# Editing a minibinder against a LAGLIDADG homing endonuclease domain

A protein surface that mixes charged groups with aromatic rings poses a chemical problem: a binder must cover the nonpolar parts while replacing the hydrogen bonds that the polar parts made with water. Here that surface belonged to a bacterial protein containing a LAGLIDADG homing endonuclease domain, and the binder was an 89-residue helical miniprotein. Every complex was modeled, and every binding outcome was predicted from those models rather than measured.

Target sequence: MSDNSSRADNQQVSRNVYDDYFSGFVDGEGCFYVGFGKRSDLPLGWQIITEFHVSQNPGSKSVLEMLQKRLGCGYLKPNHAASRSDKTWILIVKERKDLISKVIPFFDHYPLQTTKHTDYRIFKKVIEMIEKKRHLKKEGFRDIVNLVFSNKRETNKRYTKKMLLHF

Starting binder: GIFEDFKELKEAIKKGDKEKMFEALKKIAEKMGYDPEEVAEFLKNMSVSLRAIYFFVKYLITKFLSDENKEELIEELSEVVKKIAKELS

Here is the predicted structure of the unmutated complex.
């Protein structure tokens, strides 16, 4: 009996070389960042920071420009405060509307293939919760903190879970 | 097979032979189901660094090969690409 799933996969697999390349590039060089900043002026004392960024080391600005054009959002900046002879560029997407309408749909369609997929899933879920304003209440903020801290890949956390949930 | 194409790619990277690198990449991509004309255009337009080639190959290996040796192959390609990139910088 022949393997029908193999034939079906071949017939219906759509490949876009550029988009698969970008997904792989982000798998290696990208960051789906969720973090926290102190905001004593906010009722819970904390802001939630969500950013997508990709850096290339050194000097490969053209790949970032192509990704920027493909996503239709984000801005490029040099990261060379200490050196003028070697330049690292960063593509950054901070605007939540762009994360929702541009970044998330791309990676939903062209999924990351490494453990970075876990970072992405948490990133996406946090953004969805923020869109529903769940972060404005203690319970929702606690859920977000617990979700972010469930990611064992994160080793560089500026604040502890205890500090964030002290309210 | 596709493992021979990956070996050809590794040797071409080691020698710095861009024509052979692109030929091997084309064979690999075609065997993974990409359109040959799109691959040829991609390779021509993406005058990419060895680092970008490394990430693309790593992605292809991870996505399309179910193989107990894929992590070893990725590491071998990484060492070759890092060595060449270091010499160019």

All edits were made in the binder. Each trial was built on, and compared with, the best design so far, called the current lead.

## Trial 1: K58R and Y59R

With K58R and Y59R in the binder's fourth helix, predicted affinity increased greatly. Y59 had rested against target D20, S23, G24 and Q113. R59 kept those contacts and added a salt bridge to D20, a hydrogen bond to S23, and hydrogen bonds to the backbone of D20 and P111. Arginine's guanidinium group can donate to several oxygens at once, which probably suited this site. R58 only grazed target T114, although the paired test could not separate the two contributions. Both edits were carried forward.

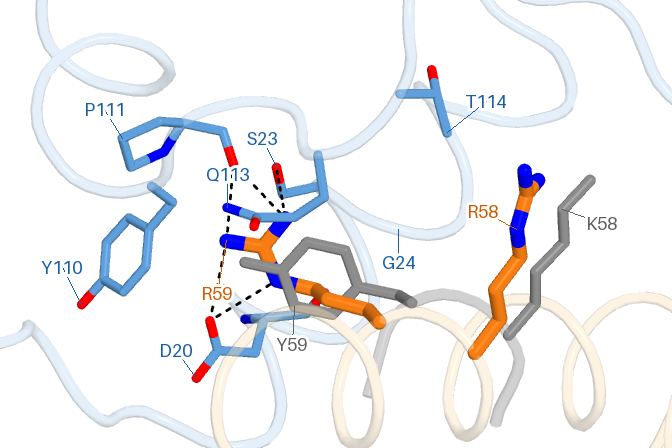
Y59R and K58R near target D20, S23, P111 and T114, with old side chains gray, new ones orange and target residues blue. Dashes in these pictures mark polar contacts in a single prediction; some don't hold up in repeat predictions, and the text doesn't count them.

## Trial 2: Y34R and R59K

Combining Y34R with R59K made the design far less likely to bind, by the model. No reliable pose emerged. Y34, in a binder loop, had covered target R15 through V17 and hydrogen-bonded to D20. An arginine there might have been repelled by R15, while lysine at 59 kept the charge but offered fewer hydrogen-bond donors. Either edit could have been responsible, and neither was kept.

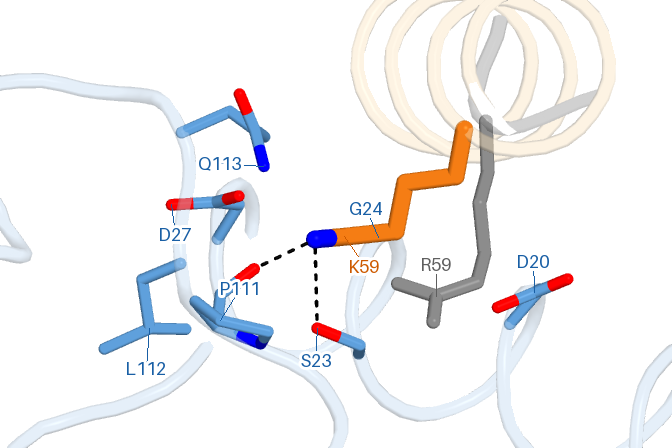
R59K beside target D20, S23, P111 and Q113.

## Trial 3: S47P

The S47P variant was predicted to bind more tightly. Serine, in the loop before the binder's fourth helix, had only brushed target S62, whereas proline lay against V63 and M66. Its ring supplied nonpolar surface and may also have stiffened the loop. This design became the current lead.

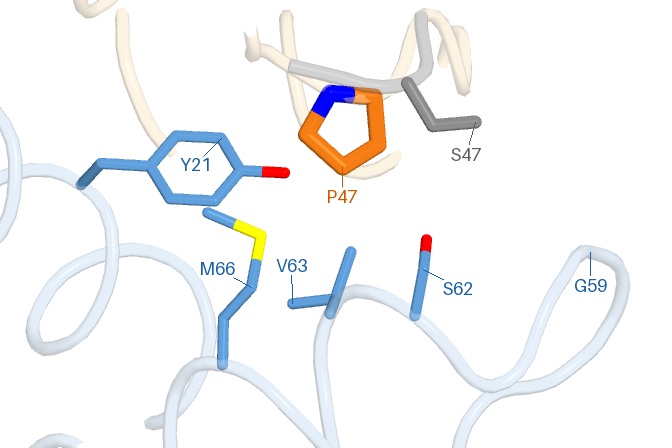
S47P with target S62, V63 and M66.

## Trial 4: F42V

F42V, in the binder's third helix, sharply decreased predicted affinity. Valine still touched target V17, Y18 and Y21, but a backbone hydrogen bond to Y18 disappeared and the pose shifted. The smaller side chain probably could not fill the space that the ring had occupied. F42 was retained.

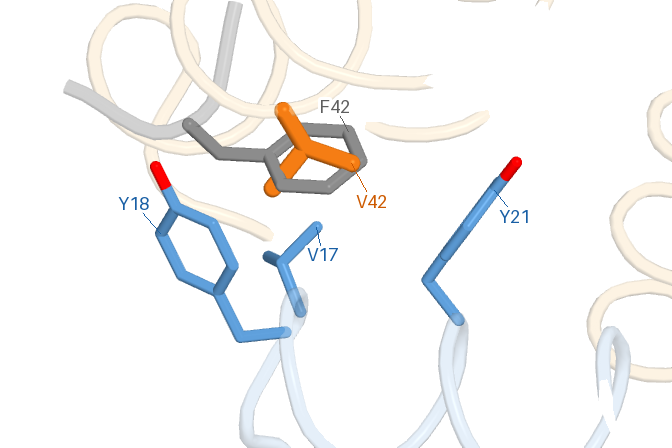
F42V against target V17, Y18 and Y21.

## Trial 5: F55T

After F55T, the binder was predicted to bind much more weakly. The phenylalanine, on its fourth helix, had spanned target F25, G28 and E29; threonine reached only G24. Glycine leaves a helix surface open to a broad, flat ring, and a short polar side chain was apparently a poor substitute. The edit was discarded.

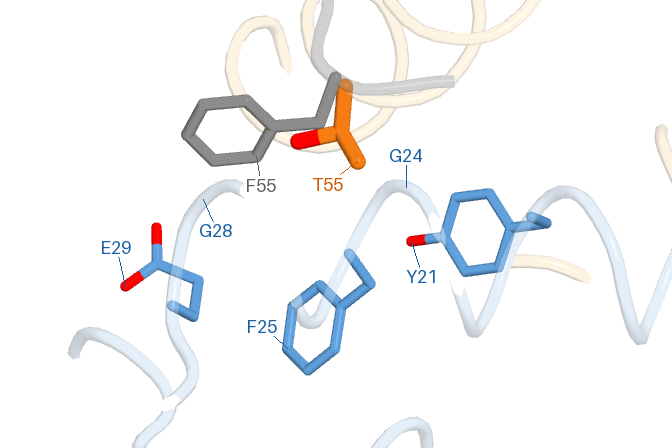
F55T near target G24, F25, G28 and E29.

## Trial 6: A52L

Predicted affinity increased with A52L. Alanine, also on the binder's fourth helix, had touched target Y21 and F25. Leucine kept both contacts and extended to V63, suggesting that there had been hydrophobic space left to fill. L52 joined the current lead.

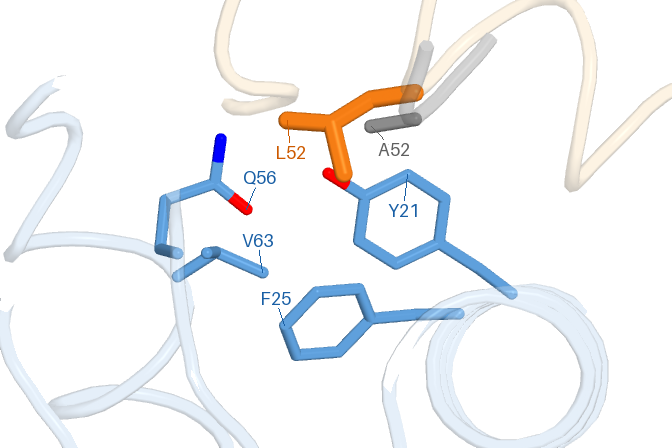
A52L among target Y21, F25 and V63.

## Trial 7: E38N

By the model, E38N left the design less likely to bind. Glutamate, on the binder's third helix, had lain against target N16 and V17, hydrogen-bonding to N16 and to the backbone of V17. The shorter, neutral asparagine preserved only the backbone bond, so lost reach or charge may have mattered. E38 stayed.

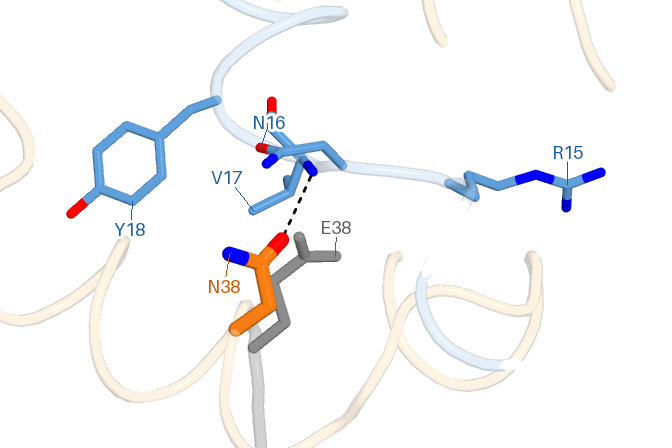
E38N beside target N16 and V17.

## Trial 8: E38Y and F56L

Predicted affinity decreased steeply when E38Y was paired with F56L. The model found no dependable placement, so the new contacts were unknown. The edits removed both the glutamate that bonded to target N16 and a fourth-helix ring that had covered target V17 and Y21. Either loss could have contributed, and the pair was dropped.

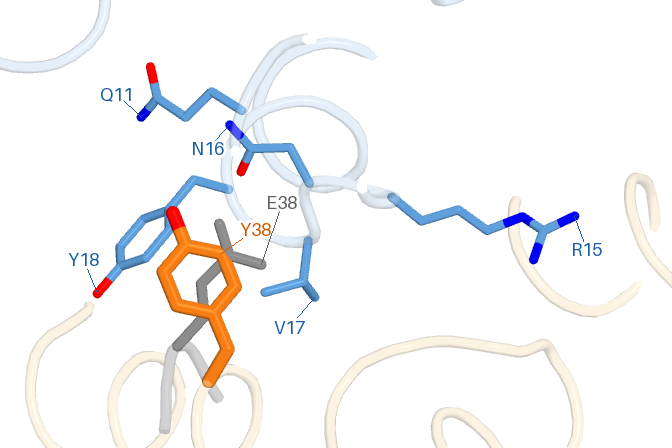
E38Y near target R15, N16, V17 and Y18.

## Trial 9: R59E

The charge reversal R59E was predicted to bind far more weakly. Glutamate hydrogen-bonded to the backbone of target Q113, but it lost arginine's salt bridge and its bonds to D20, S23 and P111. It also placed a negative charge close to target D27. This single edit supported the inference that the site preferred a positively charged hydrogen-bond donor. R59 remained.

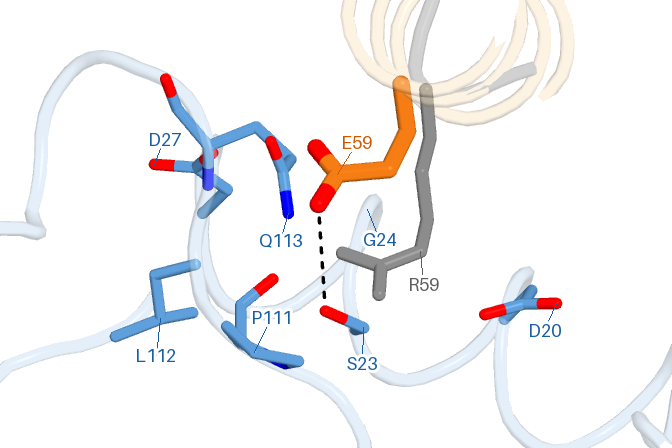
R59E with target D20, S23, D27 and Q113.

## Trial 10: M46A and V48L

Together, the loop edits M46A and V48L made the design more likely to bind, by the model. M46 had by then touched only target Y21, while the smaller A46 touched both Y18 and Y21. V48 had lacked a steady contact, but L48 reached Y21. Between them, binder P47 gained a backbone hydrogen bond to Y21 and a contact with target S62.

Binder L52 lost its contact with Y21, and two hydrogen bonds to Y18 disappeared. On balance the loop seemed to sit better, though neither edit could be credited alone. Both were carried forward.

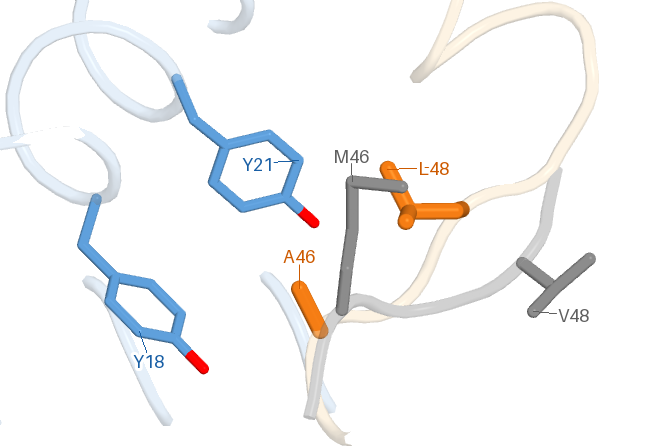
M46A and V48L around target Y18 and Y21.

## Trial 11: L52I and R58L

L52I with R58L brought a large decrease in predicted affinity. Binder L52 had rested on target F25, whereas I52 met Y21 instead, and binder F55 lost its contacts with F25 and E29. Isoleucine branches nearer the backbone and may have disturbed this packing. However, L58 also removed a positive charge that had lightly touched target D27, so the cause remained ambiguous. The current lead was unchanged.

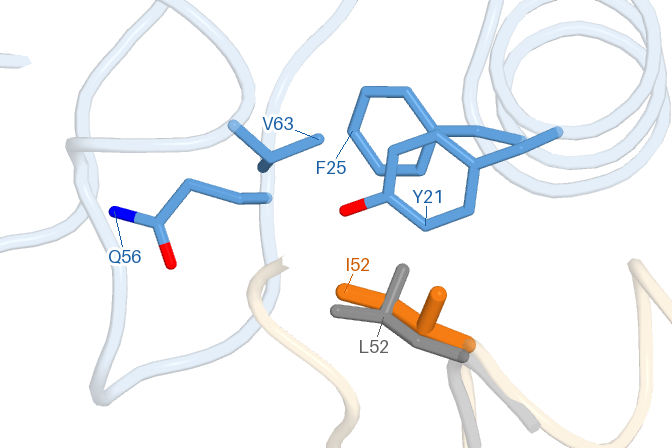
L52I near target Y21, F25 and V63.

## Trial 12: F42I and R59F

A design carrying F42I and R59F was much less likely to bind, by the model. I42 touched the same target residues as F42, though with a smaller side chain. F59 still lay on target D20, S23, G24 and Q113, but made none of arginine's hydrogen bonds and no salt bridge. Both changes were plausible causes, and both were rejected.

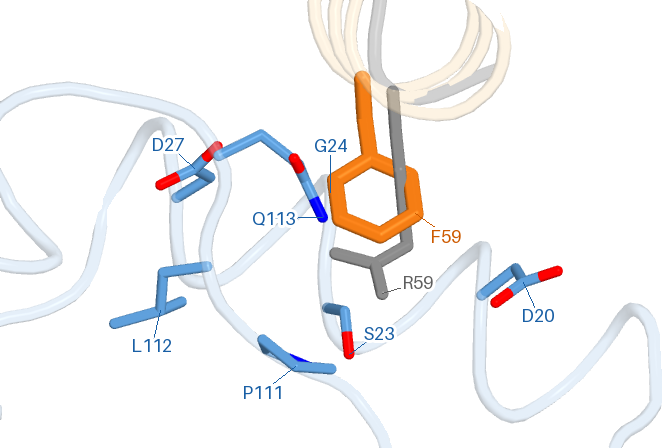
R59F against target D20, S23, G24 and Q113.

## Trial 13: M32E

M32E, in the binder's second helix, left predicted affinity about the same. Both residues hydrogen-bonded to target R15 through the backbone, an interaction that needs no particular side chain. The glutamate formed no salt bridge with that arginine. The current lead kept M32.

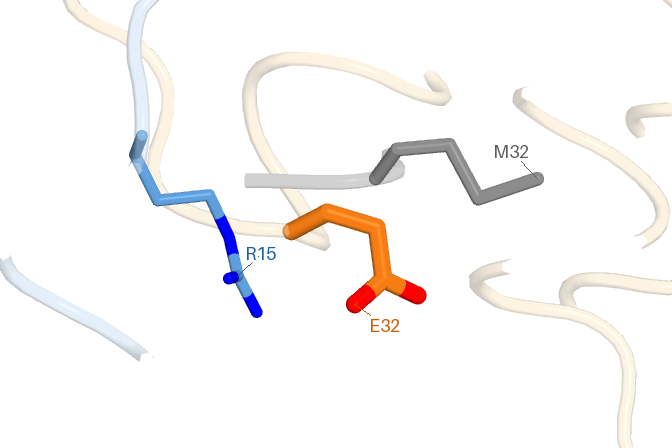
M32E next to target R15.

## Trial 14: P47W

With P47W in the binder's loop, the design was predicted to bind much more weakly. Tryptophan preserved the backbone hydrogen bond to target Y21 and touched S60 and V63, but lost S62 and M66. Binder E41 and A46 also lost contact with target Y18, suggesting that the bulky ring unsettled its neighbors. P47 was retained.

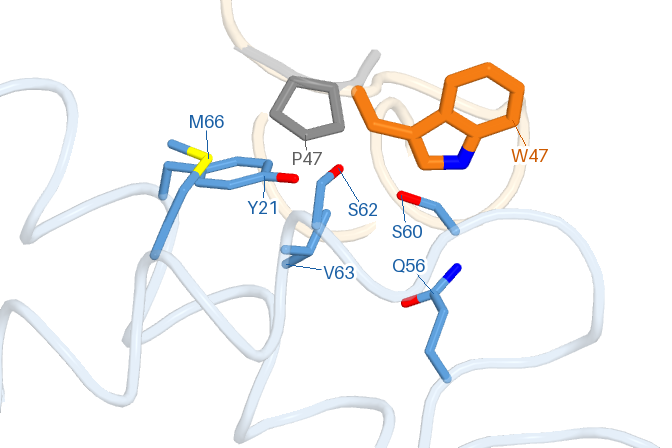
P47W with target Y21, S60, S62, V63 and M66.

## Trial 15: P47G

Predicted affinity decreased markedly with P47G. The modeled pose was too uncertain to interpret. Glycine removed the ring that had met target S62, V63 and M66, and it would be expected to loosen the loop. Proline's compact, rigid shape offered one explanation for its advantage over serine, tryptophan and glycine alike. The edit was not kept.

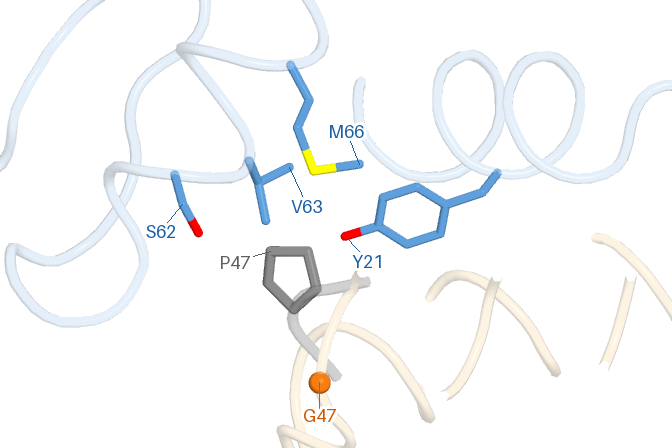
P47G near target Y21, S62, V63 and M66.

## Trial 16: A46H

A46H made the design far less likely to bind, by the model. Alanine had sat against target Y18 and Y21, but histidine yielded no trustworthy pose. Since the larger methionine had been accommodated in earlier designs, size alone was an incomplete explanation. A rigid, polar ring may have fitted the rearranged loop poorly. A46 stayed.

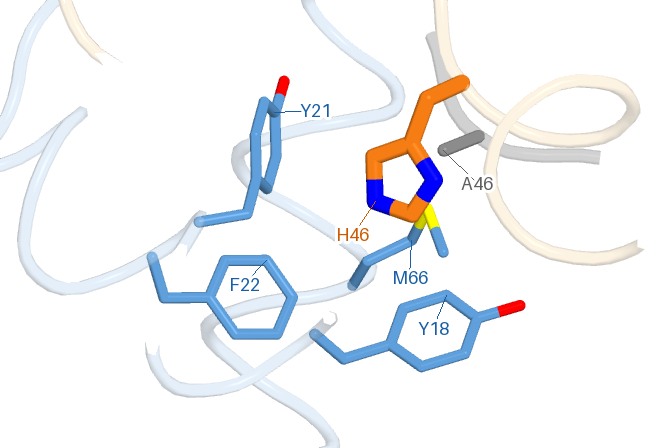
A46H among target Y18, Y21, F22 and M66.

## The resulting design

The best design came from trial 10 and carried M46A, S47P, V48L, A52L, K58R and Y59R. It was predicted to bind far more tightly than the starting binder, and its interface was modeled with confidence.

Final binder: GIFEDFKELKEAIKKGDKEKMFEALKKIAEKMGYDPEEVAEFLKNAPLSLRLIYFFVRRLITKFLSDENKEELIEELSEVVKKIAKELS

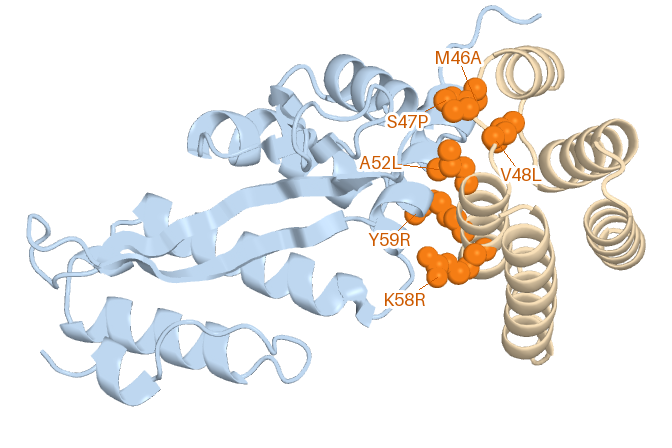
The final complex, with the target pale blue, the binder pale orange and side chains that differ from the start shown as orange spheres.

## What the target asked of a binder

At the polar site formed by target D20, S23 and the backbone of P111, the predictions favored arginine at binder position 59. Glutamate there was strongly disfavored, while lysine and phenylalanine fared poorly only in paired tests. Binder Y34 and K63 also engaged D20, though neither was tested alone.

Along the hydrophobic stretch from target V17 to F25, the predictions favored phenylalanine at binder positions 42 and 55 and leucine at 52, with F56 adding further cover. In the loop facing target Y18, Y21, V63 and M66, they favored proline at 47, flanked by the combination of A46 and L48. At the edge, glutamate was preferred to asparagine at 38, although it was not among the final model's main contacts, and position 32 tolerated methionine or glutamate.

The changes to avoid, by the model, were shrinking the rings at 42 or 55, placing an acid at 59, and putting glycine or tryptophan at 47 or histidine at 46.